# Tuning a nanobody against a GapR-like protein

The target is a GapR-like DNA-binding domain-containing protein from Hyphomicrobiales.

Target sequence: MTGDGQLRAFIERVLRLKDEQDALAADIREVYAEAARRGISKTTLGMMVRDERQARQGWQVYFAIFPGACLLKIGISRNVERRLETLSYIRGEKAALLGSFPSTFPMEGWYHAQFGAFRLHGEYFALNDITRQMAREIIERETCEAEAA

Starting nanobody, numbered sequentially along the chain: EVQLLESGGGLVQAGDSLRLSCAASGRTFGTYVMGWFRQAPGKEREFVAAIVLKFGITYYADSVKGRFTISRDNAKNTVYLQMNSLKPEDTAIYYCAAIEPPSDYSNPAGRPKFYWGQGTQVTVSS

In silico complex, binder last:
């Protein structure tokens, strides 16, 4: 038994998986080609598939506050609880979650744009009566919309 | 730098409607938020409604939802507050506000700047 034999075994397993990847990629290209023949643009199908994959990966937009610092954070994470623990540690103040809901990176960007007049730096915004109400209404709307889907 | 002039207040009966106007002059960019606050005697100033000018998206305090509507006329740099089904508890001085983004995004202590109008009195009698 040698390290060379073990290394070759790993190499062969990876190559087999890469061959399977290539075959699946070809199959995916054929699905897009078939859709195009039926009048569904490849661009439209690609965008819809990407959005669905993001939704299935468990990304959530979250609104969290640091009351002592009067800050609102708008972020996206697959594990909001762990993310808030990290943020609380970094800032030295426990973050409070206002709410979270399944969402996507473009939608996080859209929420940042809506809060643009209140941006302080990065993904942090001023916490005040207006931004609290904005966050509450967004969370309520997106939670109700997700339940109806 | 932004000057705000409210108008449209007055004395009305419960159940009546009023429309407040806020004309903005000076620098007006699409990144501003405009809104209405009110202050009743002996109470803190409270949020009523806001509109994000860039997107036309509106937000309301729970106490006025369904009765009040904020809107804008970008050509006149004016926002409106349509107040329907007025109640005596709506009696207050109504202030227009414009919120300017912080001028220095690299300064974490920088805060949005609020500009206030002089206020217009709304009195709702029973």
């Amino acid at each position: 038994m040698t390290g060379d034999g073990q290394l070759r075994a790993f190499i062969e397993r990876v190559l087999r998986l890469k061959d399977e990847q290539d075959a699946l990629a070809a199959d995916i290209r054929e699905v897009y080609a078939e859709a195009a023949r039926r009048g569904i643009s490849k661009t439209t199908l690609g965008m819809m598939v990407r959005d669905e994959r993001q939704a299935r990966q468990g990304w959530q937009v979250y609104f969290a506050i640091f009351p002592g610092a009067c800050l609102l954070k708008i972020g996206i994470s697959r594990n909001v609880e762990r993310r808030l623990e990290t943020l609380s540690y970094i800032r030295g103040e426990k973050a409070a979650l206002l709410g979270s809901f399944p969402s996507t990176f473009p939608m996080e960007g859209w929420y940042h744009a809506q809060f643009g007049a209140f941006r302080l730096h990065g993904e942090y915004f001023a916490l005040n009566d207006i931004t609290r109400q904005m966050a509450r209404e967004i969370i309520e709307r997106e939670t109700c919309e997700a339940e109806a889907a | 730098e932004v000057q705000l002039l409210e108008s449209g207040g007055g004395l009305v009966q419960a159940g009546d409607s009023l429309r407040l106007s806020c004309a903005a002059s000076g620098r007006t960019f699409g990144t501003y938020v405009m809104g209405w606050f009110r202050q009743a005697p002996g109470k803190e100033r409270e949020f009523v409604a806001a509109i994000v000018l860039k997107f036309g998206i509106t937000y309301y305090a729970d106490s006025v939802k369904g009765r009040f509507t904020i809107s804008r006329d970008n050509a006149k740099n004016t926002v409106y507050l349509q107040m329907n089904s007025l109640k005596p508890e709506d009696t207050a001085i109504y202030y227009c506000a414009a919120i300017e983004p912080p001028s220095d995004y690299s300064n974490p202590a920088g805060r949005p700047k609020f500009y206030w109008g002089q206020g217009t009195q709304v009195t709702v009698s029973s």

Every structure and binding outcome here is a computed prediction, not a measurement.

## 1. Y59R/F114D

The starting nanobody is our first template, the best design so far. Its CDR2 residue Y59 hydrogen-bonds to the target's Q114 and lies against M134 and E137, while CDR3's F114 touches target I130. Would Y59R/F114D mature affinity?

No, predicted affinity erodes sharply, and the mutant cannot be placed reliably. Charges beside greasy methionine and isoleucine may be costly, though either mutation could be responsible.

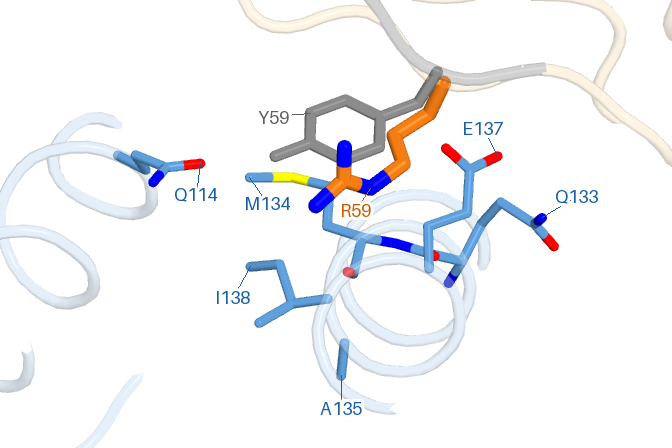
Y59R overlaid on the template's pose near target Q114, M134 and E137, with the old side chain gray, the new one orange and target residues blue. Each close-up shows one of several predicted models, with close polar atoms joined by dashes; a bond that most other predictions lack is treated as absent in the text.

## 2. F55I/G110M

CDR2's F55 rests on the target's W110 and A113, and CDR3's G110 grazes target L120. Does F55I/G110M make the nanobody stick better?

No, modelled binding worsens. I55 touches target W110 and Q114 but not A113, and M110 still only grazes L120. Binder Y32 gains contact with target A117. Losing an aromatic partner for tryptophan may hurt, but methionine could share the blame.

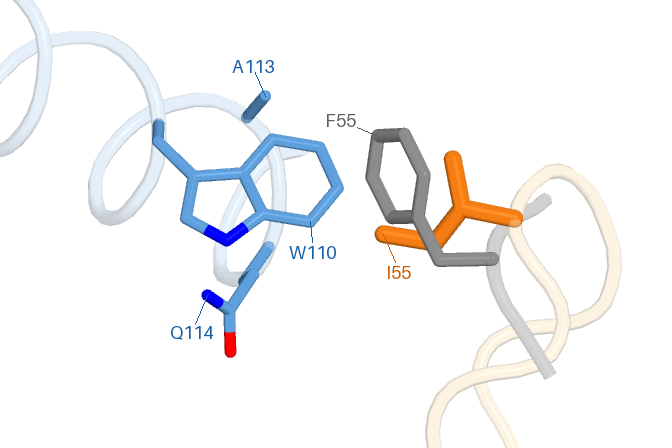
F55I beside target W110, A113 and Q114.

## 3. R111I

CDR3's R111 hydrogen-bonds to the backbone of target A69 and C70 and leans on L120. Would R111I make binding worse or better?

Worse, the prediction says. Isoleucine only brushes target L120, and its side chain cannot donate hydrogen bonds. Arginine's reach and polar tip probably both matter.

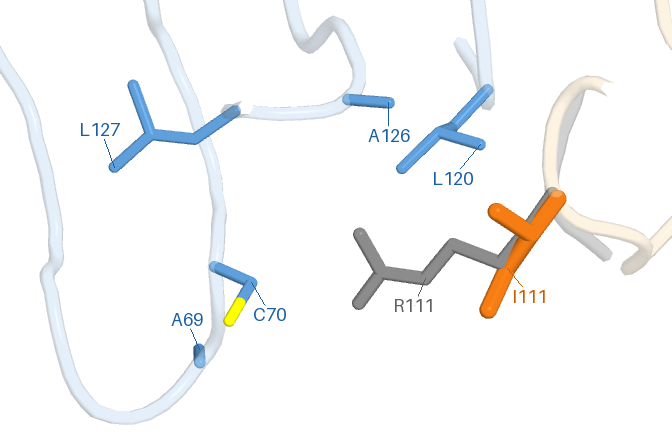
R111I with target A69, C70 and L120.

## 4. Y32Q/P108R

CDR1's Y32 has no consistent target contact, and CDR3's P108 skims target L120. Would Y32Q/P108R count as affinity-maturing?

Yes, predicted affinity improves, and this mutant becomes the template. Q32 nestles against target A117 and hydrogen-bonds to its backbone, while R108 finds no steady partner. Framework D62 also gains a hydrogen bond to target Q133. Glutamine's flexible amide plausibly suits exposed backbone, but the credit belongs to the pair.

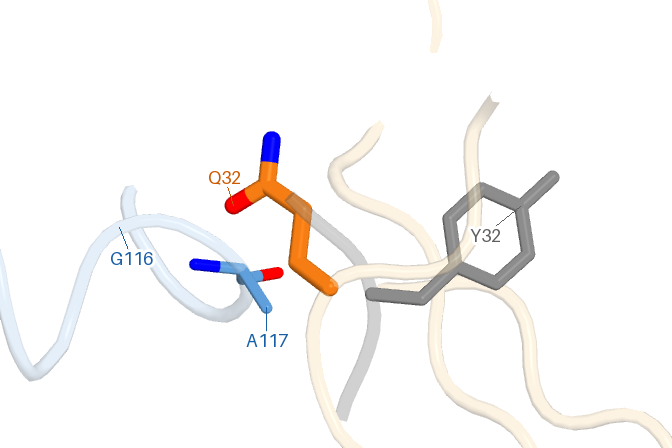
Y32Q next to target G116 and A117.

## 5. I57V/P112T

CDR2's I57 contacts the target's W110 and Q114, and CDR3's P112 sits against target F118 and A126. Does I57V/P112T help the nanobody hold on?

No, computed binding declines. V57 keeps target W110 but loses Q114, and T112 keeps F118 but loses A126. Both sites seem to fit less snugly, and removing proline may also loosen the loop.

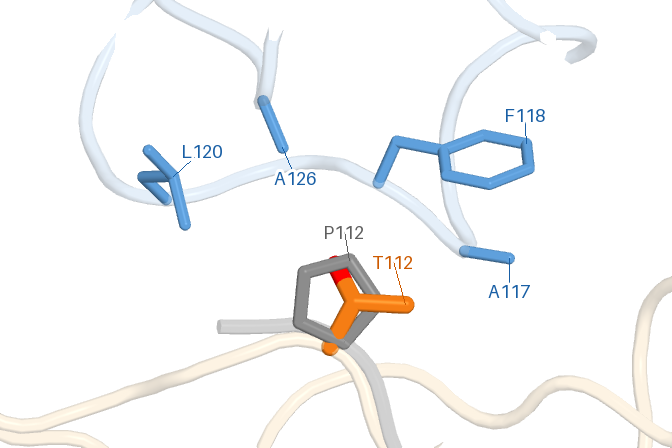
P112T among target A117, F118, L120 and A126.

## 6. V52A/F55W

In CDR2, V52 lightly touches target Q114 and M134, while F55 now meets target W110, A113 and Q114. Would V52A/F55W leave binding better or worse?

Much worse in the prediction, with no trustworthy binding arrangement. Tryptophan may be too bulky against this helix, or alanine may leave the loop poorly supported.

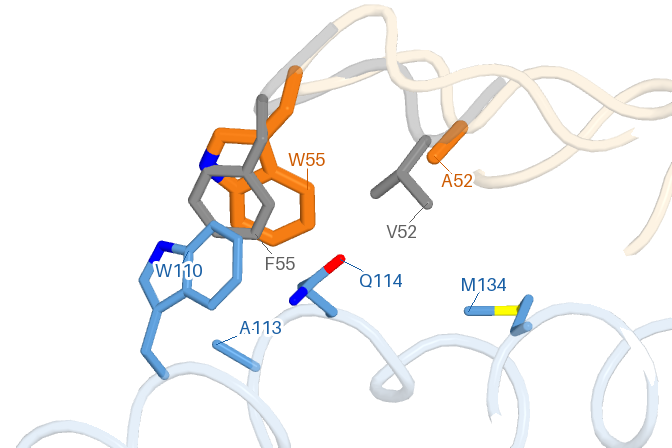
V52A/F55W near target W110, A113, Q114 and M134.

## 7. V33F

CDR1's V33 tucks against the target's A117 and F118. Is V33F an affinity-maturing mutation?

No, predicted affinity falls steeply, and the docking becomes uncertain. Phenylalanine is hydrophobic like valine, but its ring probably needs more room than this site offers.

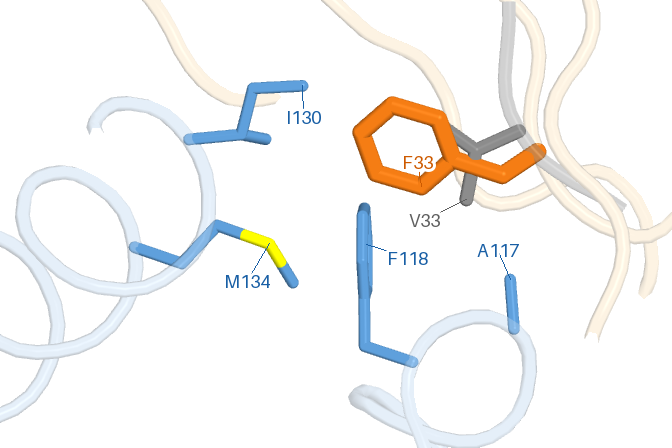
V33F with target A117, F118, I130 and M134.

## 8. V33P

The template still has V33 against target A117 and F118. Does V33P make it stick better?

No, modelled binding is far worse, again without a dependable placement. Proline is close to valine in size, but it restricts the backbone and lacks an amide hydrogen. This position appears to need both a compact side chain and an ordinary backbone.

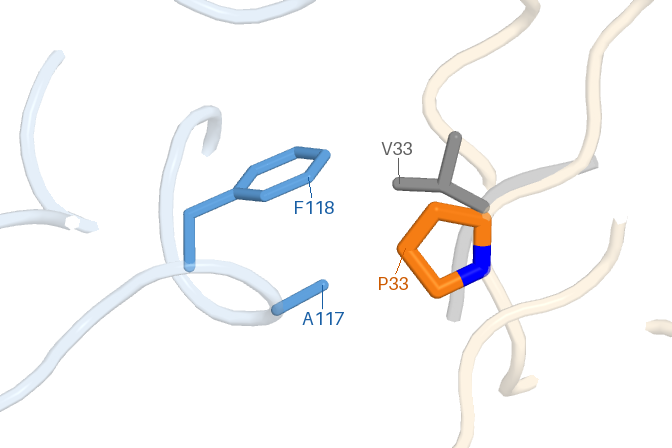
V33P superimposed on the template's pose beside target A117 and F118.

## 9. Y105P/G110A

In CDR3, Y105 makes no lasting target contact and G110 grazes target L120. What if we make Y105P/G110A: worse or better?

Better, by prediction, so this becomes the template. P105 and A110 each only brush target L120, so contacts do not explain the gain. Both mutations limit backbone freedom and might steady the loop in its binding shape.

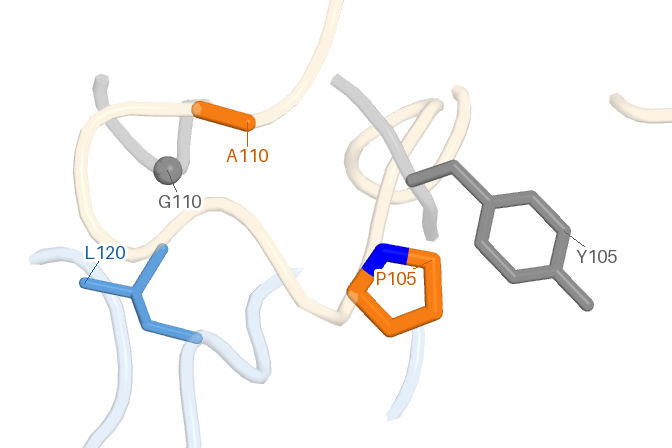
Y105P/G110A near target L120.

## 10. Y59V

Binder Y59 offers a hydrogen bond to target Q114 and a ring against M134 and E137. Would Y59V mature affinity?

Yes, predicted affinity rises, and the mutant is carried forward. V59 gives up that bond and fits against target Q133, M134 and E137. Binder A50 now meets target I130, and V52 settles against M134. Meanwhile, binder Q32 loses its hydrogen bond to target A117, and I99 loses contact with I130. A smaller hydrophobic side chain may let CDR2 sit closer to the helix, outweighing these losses.

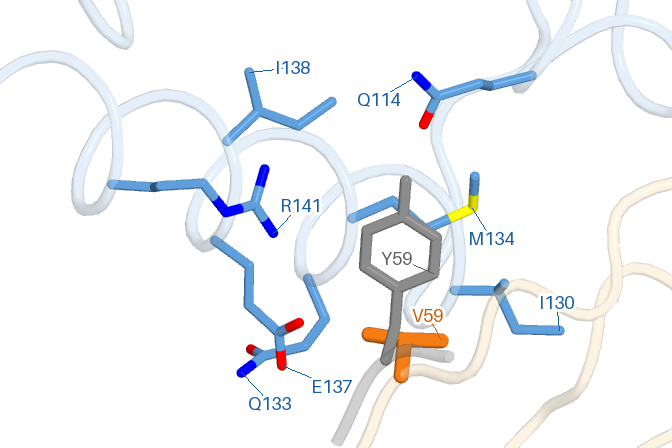
Y59V with target Q114, Q133, M134 and E137.

## 11. I99L

CDR3's I99 presses against the target's F118. Does I99L improve the nanobody's grip?

No, computed binding weakens, although leucine keeps target F118 and adds A117. The contacts do not account for this. Isoleucine's branching near the backbone may better support the base of the loop.

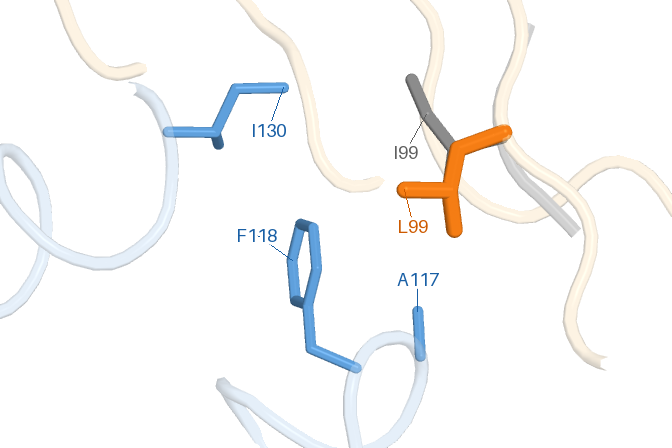
I99L beside target A117, F118 and I130.

## 12. I99G/P102Q

Binder I99 lies against target F118, while P102, also in CDR3, skirts target A117, R119 and L120. Would I99G/P102Q be worse or better for binding?

Far worse, according to the prediction, which finds no convincing complex. Glycine removes a hydrophobic contact, and both mutations probably make CDR3 floppier. Their effects cannot be separated.

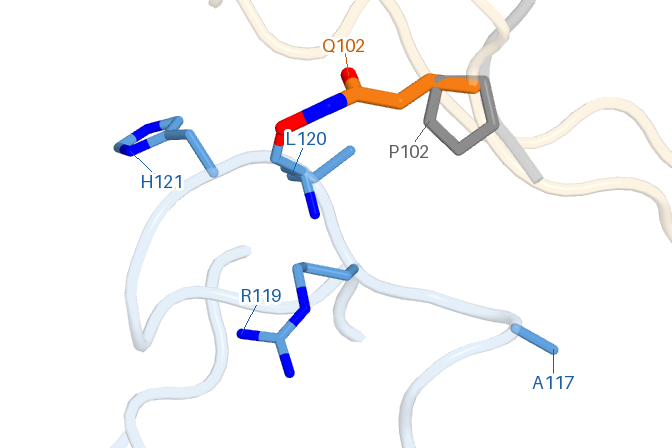
P102Q near target A117, R119, L120 and H121.

## 13. R111P

Binder R111 still bonds to the backbone of target A69 and C70 and rests on L120. Could R111P mature affinity?

No, predicted affinity erodes. P111 only skims target L120. Binder Q32 regains its hydrogen bond to target A117, while R108 loses a contact it has by now formed with target H121. As with isoleucine, the likely cost is the loss of arginine's hydrogen bonds.

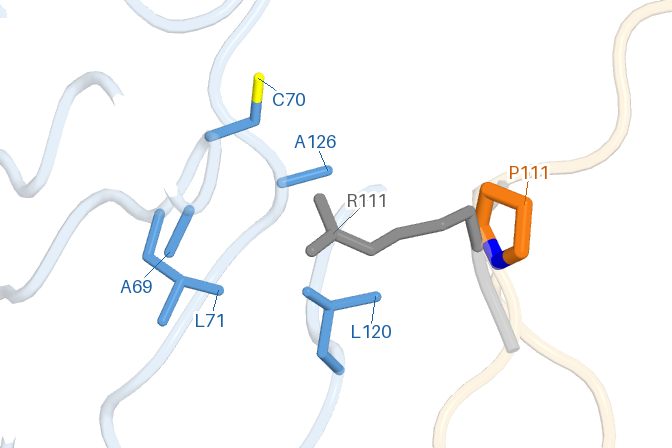
R111P with target A69, C70 and L120.

## 14. A50Y/P101Y

CDR2's A50 touches target I130, and CDR3's P101 touches target A117. Does A50Y/P101Y make the nanobody bind more tightly?

No, modelled binding drops drastically, and no orientation is credible. Each tyrosine replaces a small residue already touching the target, so crowding at either site is plausible.

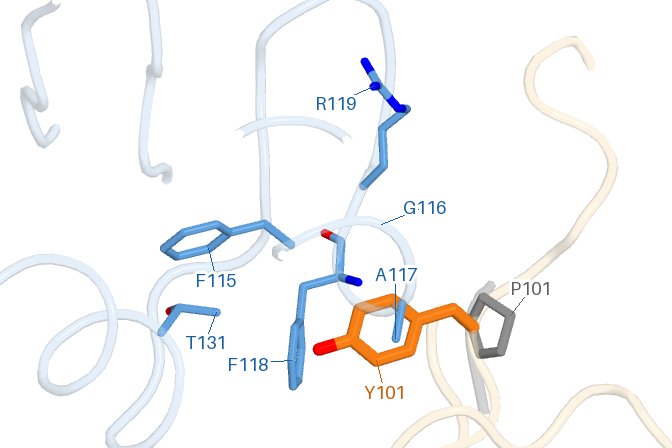
P101Y laid onto the template's pose near target G116, A117 and F118.

## 15. I57L/V59N

In CDR2, I57 lies against target W110 and Q114, and V59 against target Q133, M134 and E137. Would I57L/V59N make binding worse or better?

Much worse, as predicted binding goes, and the complex is left unresolved. Asparagine puts a polar group by the target's methionine, while leucine changes the shape offered to its tryptophan. Either could spoil the fit.

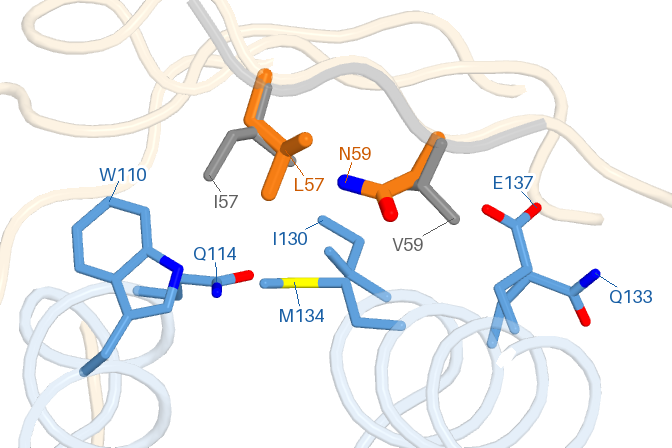
I57L/V59N overlaid on the template's pose near target W110, Q114, Q133, M134 and E137.

## What the target wants

The best design is mutant 10, which carries Y32Q/Y59V/Y105P/P108R/G110A. It is predicted to bind far better than the starting nanobody, with a confidently modelled interface.

Final sequence: EVQLLESGGGLVQAGDSLRLSCAASGRTFGTQVMGWFRQAPGKEREFVAAIVLKFGITVYADSVKGRFTISRDNAKNTVYLQMNSLKPEDTAIYYCAAIEPPSDPSNRAARPKFYWGQGTQVTVSS

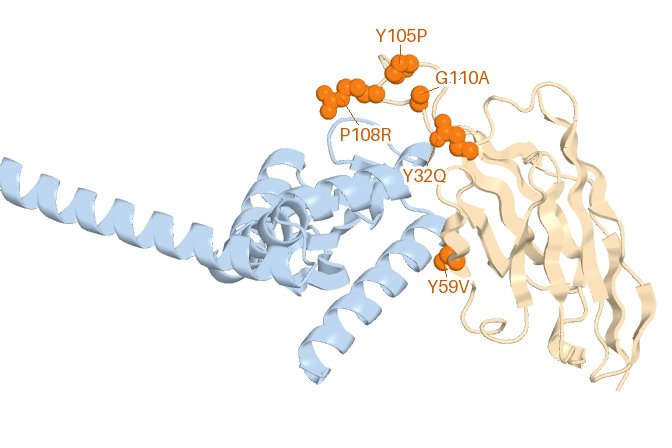
The final complex, with the target pale blue, the nanobody pale orange and side chains that differ from the start as orange spheres.

The predictions favor closely fitted hydrophobic side chains over the target's largely helical surface. Binder V33, I99 and P112 surround target F118, while F37, F47, A50 and F114 cover target I130. Binder F55 and I57 meet target W110 and Q114, and Q32 and P101 meet A117. Near target M134, they prefer valine to tyrosine at binder position 59, with V52 alongside.

Polar side chains appear most useful where they have specific partners. Arginine at binder position 111, reaching the backbone of target A69 and C70, outperforms isoleucine and proline. Binder R108 bonds to target H121, the Y60 backbone and D62 bond to target Q133, and K65 forms a salt bridge with target E137, though none of these is tested alone. In CDR3, P105 and A110 are favored as a pair.

The predictions argue against phenylalanine or proline at binder position 33, and against even the swap to leucine at 99. Paired mutants also caution against bulky rings at 50 or 101, replacing F55, I57, P102 or P112, shrinking V52, and placing arginine or asparagine at 59 or aspartate at 114. Overall, they favor a snug fit over added bulk.